# Varying an antibody Fv against an AraC-type domain

The surface this antibody covers is made of short strands and their adjoining loops, where exposed tryptophans lie among charged side chains. It belongs to an AraC-type arabinose-binding/dimerisation domain-containing protein from a marine metagenome.

Target sequence: MERYYLLFRHRPNWFPFNILIHRMLDNDHGEGVHNHTCPYITIILKGGYWETTSKGKFWRKPGYIGFRSADHLHRVDLEKNVNTMTLFIPGPFGTRKTKRADYKTNF

Starting Fv: VH: QVQLVQSGAEVKKPGASVKVSCKGSGYTYKDRDVHWVRQAPGQRLEWIGEILAWYGPGRYNQKFKGRVTLTVDISASTAYMELSSLRSEDTAVYYCAREEYRYFFQFIWGQGTLVTVSS VL: DVVMTQSPLSLPVTPGEPASISCRSSQSLQLAKNFNALNWYLQKPGQSPQLLIYGASPRDSGVPDRFSGSGSGTDFTLKISRVEAEDVGVYYCMQYAQEPLTFGQGTKVEIK

In silico complex, binder last:
């Protein structure tokens, strides 16, 4: 994943958000089902990806807007030959550790 | 690296249940769904459902709703498919299949389990 | 449900000759400009299905280049440029654009 910081390269702890462009190069490597340490907004600008949540598997296409709490668990899978870019807007720094599915299941 | 080993062939009478196991060996994948597919003699492959173990109940093809239950025993790295109220039409080879780590819907298949339903 | 229709259902071939298998879907499988949610599998005699082609055209790792996939939307084709004895078996297309996942009837390729 390539990250292009649009606001802060090093966000001050007191500032409530940042703005990044993500160029997605591979699936979430070894992360599995996970959450983030803060609430966030993600917007798909180009391409698309598969999102697996507790409700199912969804193809997320350009124009998709995800409003996510820090507790949102998901897995993102990329399709080979689909170039995907997102706008990523992380919220305030959270106190929550990243959760991985390894606390629940590994098949 | 990843191998799926299924339980052996079974012969059942109509009305009984069958439980097919699918053990992951060589490597335990994290956060990958297990799918179940069957093939009756001379028929096309038919998707039964899928389960992602840490999300609880499986998702099922509506054709099998109410007769199929998918489960996972995490500590044993084993997935199970139970099919109840068996009919002669359920005679088929049943496959488990896992998604590969890097690619969605690209399956690694078990060897298949023949279930024969006859009176 | 998305209905997948293959033709032909039986395809006897002479070794070294080309083969072509058609797969049609009742709904578009195109999810992105260059992405169609269609896979091709080969089930050799006595074996489990194995992946040949994913996303309509790219070959899976280790699949010989005599196999090629093409098509978009609702019409897809698998071609074998020169059939070899090891290519015998039943070929299936599978759509994964929406649940339930559905397969074509299969095309039995045999040496005549």
């Amino acid at each position: 994943m390539e990250r292009y910081y649009l606001l802060f390269r090093h966000r001050p702890n007191w500032f409530p958000f940042n703005i990044l462009i993500h160029r997605m190069l591979d699936n979430d490597h070894g992360e599995g089902v996970h959450n983030h340490t803060c609430p966030y907004i993600t917007i798909i600008l180009k391409g698309g990806y598969w999102e697996t949540t507790s409700k199912g598997k969804f193809w997320r296409k350009p124009g998709y807007i995800g409003f996510r709490s820090a507790d949102h668990l998901h897995r993102v899978d990329l399709e080979k030959n689909v170039n995907t870019m997102t706008l990523f807007i992380p919220g305030p720094f959270g106190t929550r550790k990243t959760k991985r599915a390894d606390y629940k299941t590994n098949f | 690296q990843v191998q799926l080993v299924q339980s052996g062939a079974e012969v059942k009478k109509p009305g009984a249940s069958v439980k097919v196991s699918c053990k992951g060996s060589g490597y335990t994948y994290k956060d990958r769904d297990v799918h179940w597919v069957r093939q009756a003699p001379g028929q096309r492959l038919e998707w039964i459902g899928e389960i992602l173990a840490w999300y609880g109940p499986g998702r099922y093809n509506q054709k099998f709703k109410g007769r199929v239950t998918l489960t996972v025993d995490i500590s044993a790295s084993t997935a199970y498919m139970e099919l109840s109220s068996l009919r002669s039409e359920d005679t088929a080879v049943y496959y488990c299949a896992r998604e590969e780590y890097r690619y969605f819907f690209q399956f690694i298949w078990g060897q298949g389990t023949l279930v024969t339903v006859s009176s | 449900d998305v209905v997948m229709t293959q033709s032909p259902l039986s395809l006897p071939v002479t070794p070294g000759e080309p083969a072509s298998i058609s797969c049609r879907s009742s709904q578009s499988l195109q999810l992105a400009k260059n992405f169609n949610a269609l896979n091709w599998y080969l089930q050799k005699p006595g074996q489990s299905p194995q992946l040949l082609i994913y996303g309509a055209s790219p070959r899976d790792s280790g699949v010989p280049d005599r196999f090629s996939g093409s098509g978009s939307g609702t019409d897809f084709t698998l071609k074998i440029s020169r059939v070899e004895a090891e290519d015998v078996g039943v070929y299936y297309c599978m759509q994964y654009a929406q649940e339930p996942l559905t397969f074509g009837q299969g095309t039995k390729v045999e040496i005549k």

All structures and binding effects here are computed, and experiments might show something different. Numbering runs sequentially along each chain, without an antibody scheme. Each mutant is compared with the template, the best design up to that point.

In the starting model, heavy F104 and F105 and light L31, F35 and Y96 gather around target W50. Nearby, heavy D33, E50 and E99 form salt bridges with target K57, while heavy W54 and Y55 rest against target V33.

## Heavy D33L

Heavy D33, in CDR-H1, pairs its negative charge with target K57. Changing it to leucine is predicted to leave binding about as it is, and the template stays.

The leucine lies against K57, while heavy R102 gains a salt bridge with target D77. These contacts may offset the lost charge pair.

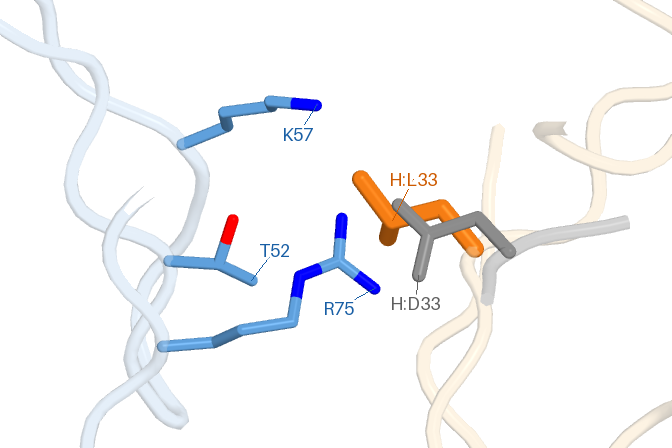
Heavy D33L is shown with the old side chain in gray, the new one in orange, and target T52, K57 and R75 in blue. Dashes in these pictures mark polar contacts in a single prediction; the text goes by what most predictions agree on, which may be fewer bonds.

## Heavy R32Y and W54L

Heavy R32, in CDR-H1, only grazes target R75, and heavy W54, in CDR-H2, contacts target V33 and A101. The R32Y/W54L mutant's predicted grip is no tighter or looser than before, so neither change is kept.

Both new side chains meet target F107, and heavy D31 gains a salt bridge with target R75. One set of contacts seems to replace another of similar worth.

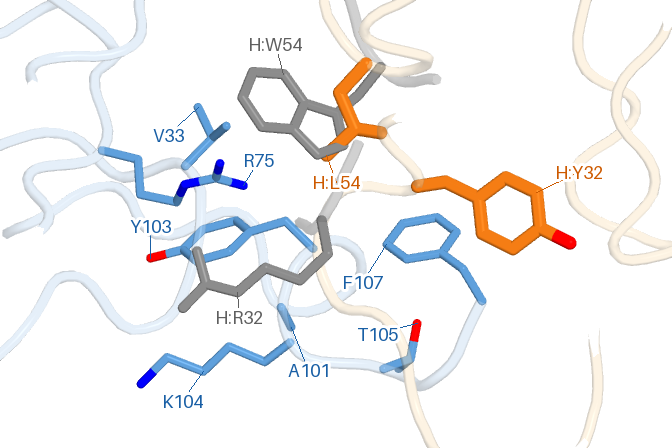
Heavy W54L and R32Y appear with target residues including V33, R75, A101 and F107.

## Heavy Y55R and light Y96T

This mutant replaces two tyrosines: heavy Y55 in CDR-H2, which covers target V33, T53 and S54, and light Y96 in CDR-L3, which touches target W50. With arginine and threonine in their places, predicted binding trails that of the template, and the pair is dropped.

The model finds no reliable arrangement for the complex. Losing either ring could cost packing, but the effects cannot be separated.

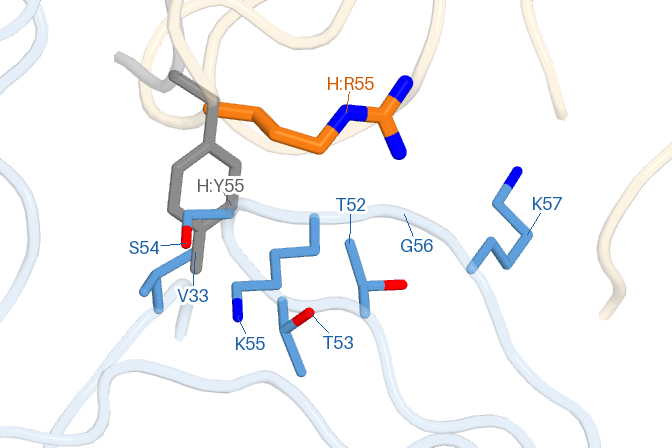
Heavy Y55R is drawn with target V33 and the stretch from T52 to K57.

## Heavy R59I and light A32V

Heavy R59, in CDR-H2, hydrogen-bonds to the backbone of target K55 and leans on G56. Light A32, in CDR-L1, just brushes target G47 and W59. Together, R59I and A32V are predicted to weaken binding greatly, and both are discarded.

The mutant cannot be placed on the target with confidence. An isoleucine side chain cannot supply arginine's hydrogen bond, and valine may crowd a space that suits alanine. Either or both could be responsible.

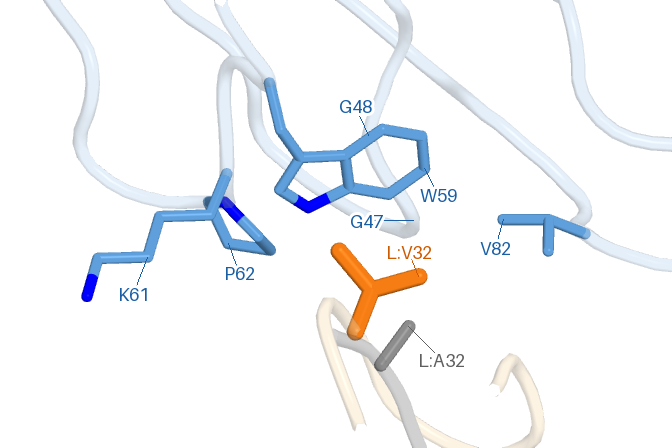
Light A32V is laid onto the template's pose, near target G47, W59 and V82.

## Heavy D31L and F105S

Heavy D31, in CDR-H1, contacts target G32 and V33, hydrogen-bonding to the V33 backbone and, through its own backbone, to target R75. Heavy F105, in CDR-H3, touches target W50. The modelled grip of the D31L/F105S mutant is about as tight as before, and the template is unchanged.

The leucine meets target Y103 and F107, with a backbone hydrogen bond to the latter. The serine hydrogen-bonds to target E79, and heavy K30 pairs with target E31. These gains plausibly balance the losses.

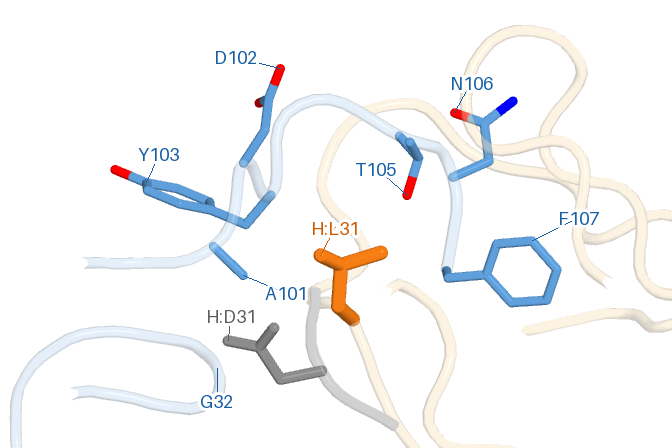
Heavy D31L appears with target residues including G32, Y103 and F107.

## Heavy K30N

In the template, heavy K30 of CDR-H1 has no lasting contact with the target. Computed binding by the K30N mutant resembles the template's, so lysine stays.

Asparagine finds no regular partner either, which probably explains why removing the charge matters little.

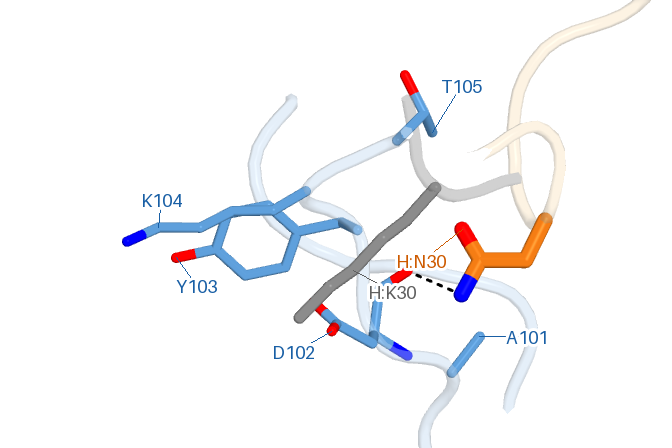
Heavy K30N is shown with target A101 through T105, the old binder laid onto the new pose.

## Heavy W54N

Here a small amide replaces the large ring of heavy W54, which lies on target V33 and A101. This CDR-H2 change is predicted to leave binding much the same and is not adopted.

Asparagine makes no consistent contact, but the binder shifts and heavy F104 reaches target R75. The tryptophan's packing appears dispensable, perhaps because the interface can readjust.

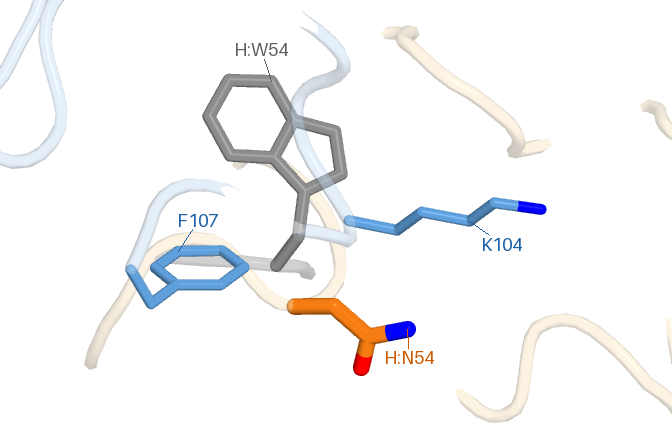
Heavy W54N is shown with target K104 and F107, the old binder overlaid on the new pose.

## Heavy W54Q and F105L

Heavy W54Q removes the ring touching target V33 and A101, while heavy F105L removes a ring touching target W50. The mutant's expected grip is neither tighter nor looser, and the template stands.

Neither replacement engages the target steadily, and no new contact accounts for the tolerance. Together with the earlier changes at these positions, this suggests that neither ring is essential.

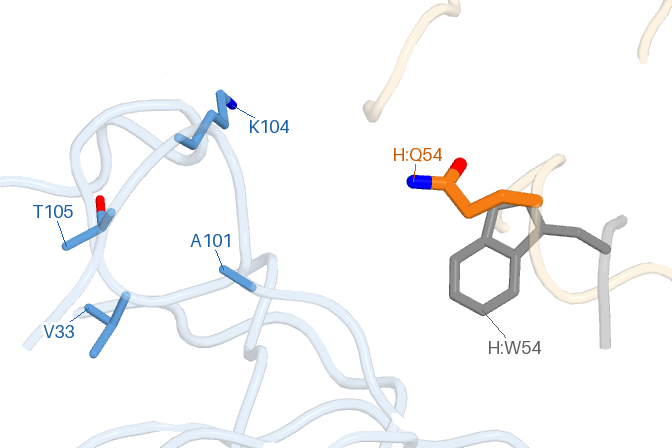
Heavy W54Q is drawn with target V33, A101, K104 and T105.

## Heavy R32F and light L31Y

Heavy R32, at the fringe of target R75, becomes phenylalanine. Light L31 of CDR-L1, which nestles against target W50 and W59 and hydrogen-bonds to W59 through its own backbone, becomes tyrosine. Predicted binding falls behind the template's, and the changes are set aside.

No dependable pose emerges. Tyrosine may be too bulky beside the tryptophans, although this mutant cannot exclude an effect of heavy R32F.

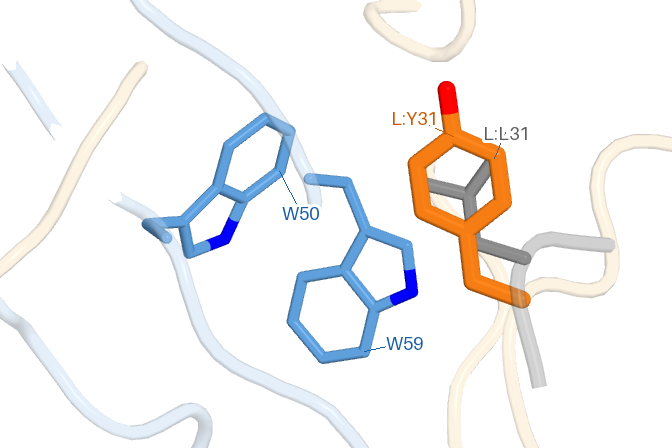
Light L31Y appears beside target W50 and W59.

## Heavy R32T

Heavy R32, with its marginal contact to target R75, now changes alone. R32T in CDR-H1 is predicted to leave binding essentially unaltered and is not carried forward.

Threonine has no persistent target contact, so the arginine probably contributes little. This hints that the light-chain change matters more in the preceding mutant.

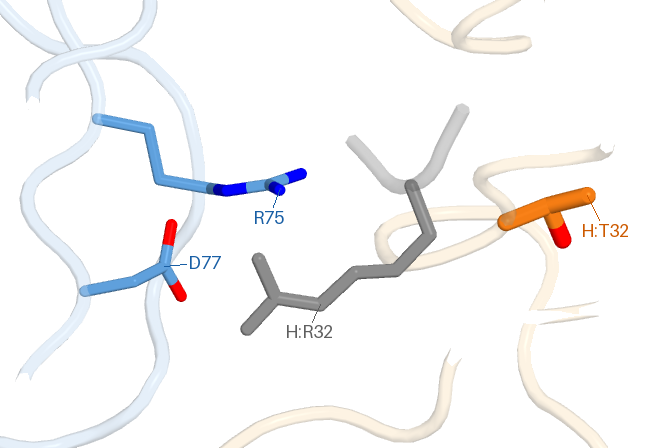
Heavy R32T is drawn with target R75 and D77.

## Light L31N

Light L31N puts a polar side chain of similar size where leucine meets target W50 and W59. The mutant's modelled grip is looser than before, so leucine remains.

The pose is too uncertain to reveal new contacts, but this time the loss belongs to a single change. An amide is costly to remove from water and probably suits the tryptophan surface poorly. A preference for a medium-sized, nonpolar residue would fit both the asparagine and tyrosine results.

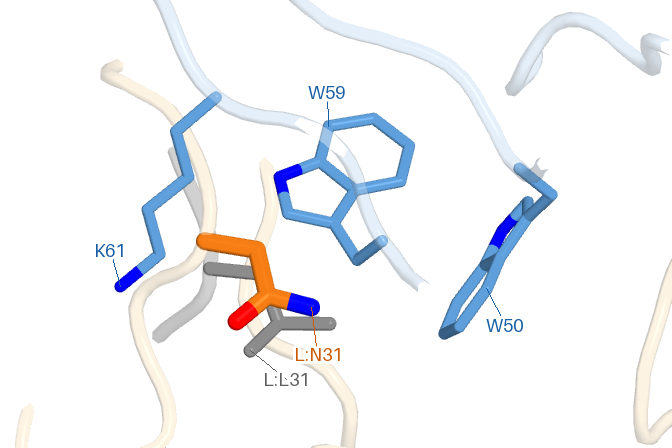
Light L31N is shown with target W50, W59 and K61.

## Heavy T28M

Heavy T28, in CDR-H1, makes no sustained contact with the target. Predicted binding by the T28M mutant is close to that of the template, which is retained.

Methionine gains no stable contact despite its length, suggesting that this position lies outside the working interface.

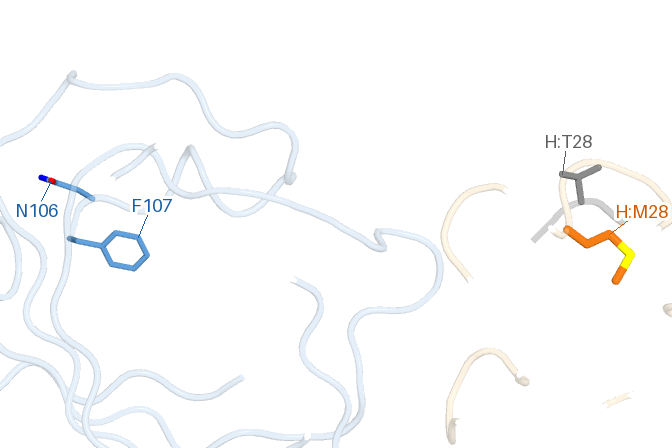
Heavy T28M appears with target N106 and F107.

## Heavy F104P

Heavy F104, in CDR-H3, presses against target W50, K57 and D77. Changing it to proline is predicted to strengthen binding greatly, and this mutant becomes the template.

Proline keeps the contacts with W50 and D77 but gives up K57, and the binder shifts on the target. The contacts alone do not explain so large a gain. Because proline restricts the backbone, it may hold the loop in a favorable shape, or its smaller size may let the surfaces fit better.

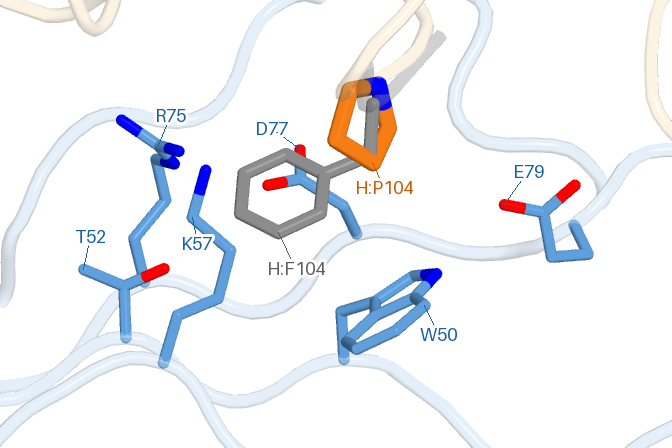
Heavy F104P is drawn among target residues including W50, K57 and D77.

## Heavy Y55F

On the template carrying heavy P104, heavy Y55F removes the hydroxyl from the ring that covers target V33, T53 and S54. The mutant's predicted grip is tighter than before, and the change is kept.

Phenylalanine retains those neighbors and adds target T52 and L73. The pose shifts, and heavy R102 gains a hydrogen bond to the backbone of target E31, while heavy D31 loses its contacts with target G32 and R75. Without a hydroxyl to satisfy, the ring may settle further into this patch. A nonpolar preference also fits the earlier mutant containing heavy Y55R.

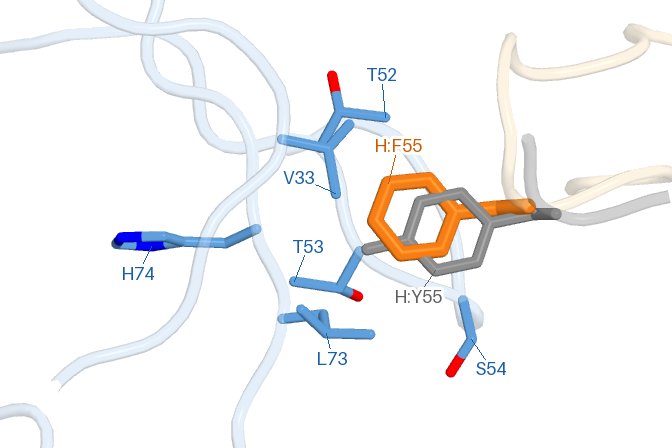
Heavy Y55F appears with target V33, T52, T53, S54, L73 and H74.

## Heavy P57K and Y103R

Neither heavy P57 in CDR-H2 nor heavy Y103 in CDR-H3 holds a steady target contact in the current template. With P57K and Y103R, computed binding surpasses the template's, and both changes are carried forward.

The new lysine only skims target S54, and the arginine has no regular partner. Elsewhere, heavy E50 regains its salt bridge with target K57, and heavy R59 leaves target F58 to return to G56 and the K55 backbone. Heavy L52 loses contact with target T52. The benefit seems indirect, perhaps through loop shape or overall charge, and cannot be assigned to either change alone.

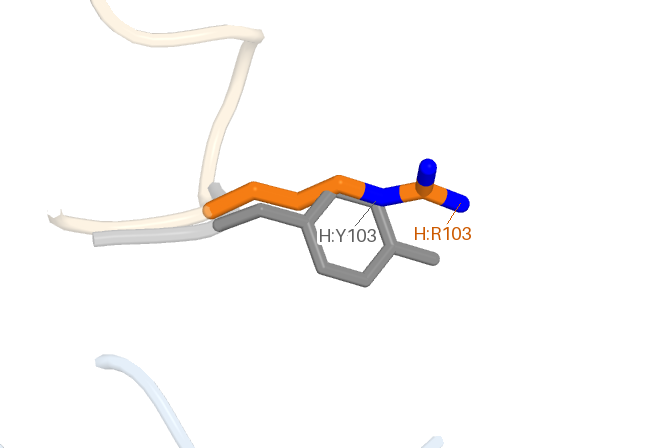
Heavy Y103R is shown with no target residue near enough to draw.

## Heavy D33H and light Y54T

Heavy D33 now forms salt bridges with target K57 and R75, and light Y54, a framework residue, rests on target K80. Together, D33H and Y54T are predicted to weaken binding, so the template stays.

Histidine touches K57 without the salt bridges, threonine loses hold of K80, and the bridge from heavy E50 to target K57 also disappears. Weaker charge pairing is a plausible cause. However, heavy D33L is tolerated in the starting design, so either the aspartate matters more in this template or the lost tyrosine packing contributes.

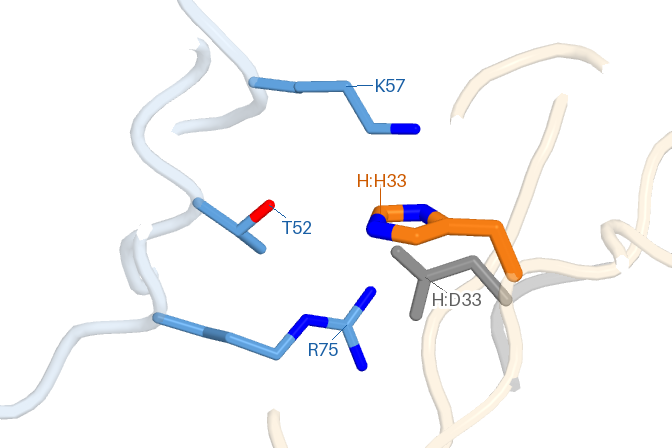
Heavy D33H is drawn with target T52, K57 and R75.

## The resulting design and the target's preferences

The best design overall carries heavy Y55F, P57K, Y103R and F104P. Its predicted binding is far better than that of the starting Fv, and its interface is modelled with confidence.

Final Fv: VH: QVQLVQSGAEVKKPGASVKVSCKGSGYTYKDRDVHWVRQAPGQRLEWIGEILAWFGKGRYNQKFKGRVTLTVDISASTAYMELSSLRSEDTAVYYCAREEYRRPFQFIWGQGTLVTVSS VL: DVVMTQSPLSLPVTPGEPASISCRSSQSLQLAKNFNALNWYLQKPGQSPQLLIYGASPRDSGVPDRFSGSGSGTDFTLKISRVEAEDVGVYYCMQYAQEPLTFGQGTKVEIK

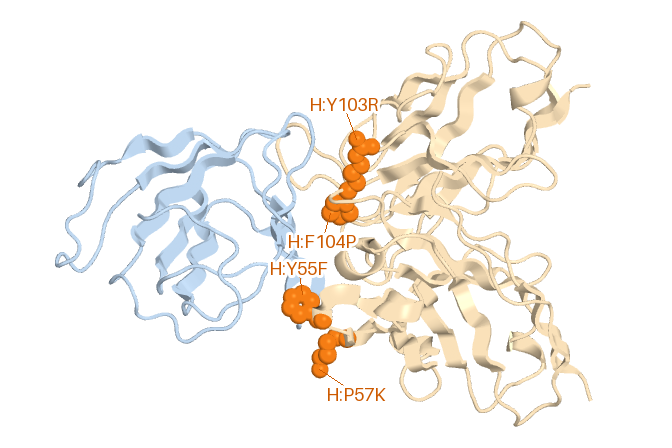
The whole final complex shows the target in pale blue and the binder in pale orange, with side chains that differ from the start as orange spheres.

The predictions favor nonpolar cover for target W50 and W59, supplied by leucine at light 31 and by light F35, which is not varied here. Light Y96 and heavy P104 also border W50, and proline is strongly preferred to phenylalanine at heavy 104. Over target V33, T52 to S54 and L73, phenylalanine is favored at heavy 55.

The favored design also meets target K57 with acidic side chains at heavy 33, 50 and 99, the target K55 backbone with arginine at heavy 59, and target D77 with arginine at heavy 102, though their individual worth is not established. Basic residues at heavy 57 and 103 help when introduced together. Heavy 28, 30, 31, 32, 54 and 105 accept substitutions in the starting design without predicted gain.

The clearest single change to avoid is polar asparagine at light 31. The predictions also disfavor heavy R32F with light L31Y, heavy Y55R with light Y96T, heavy D33H with light Y54T and, most strongly, heavy R59I with light A32V.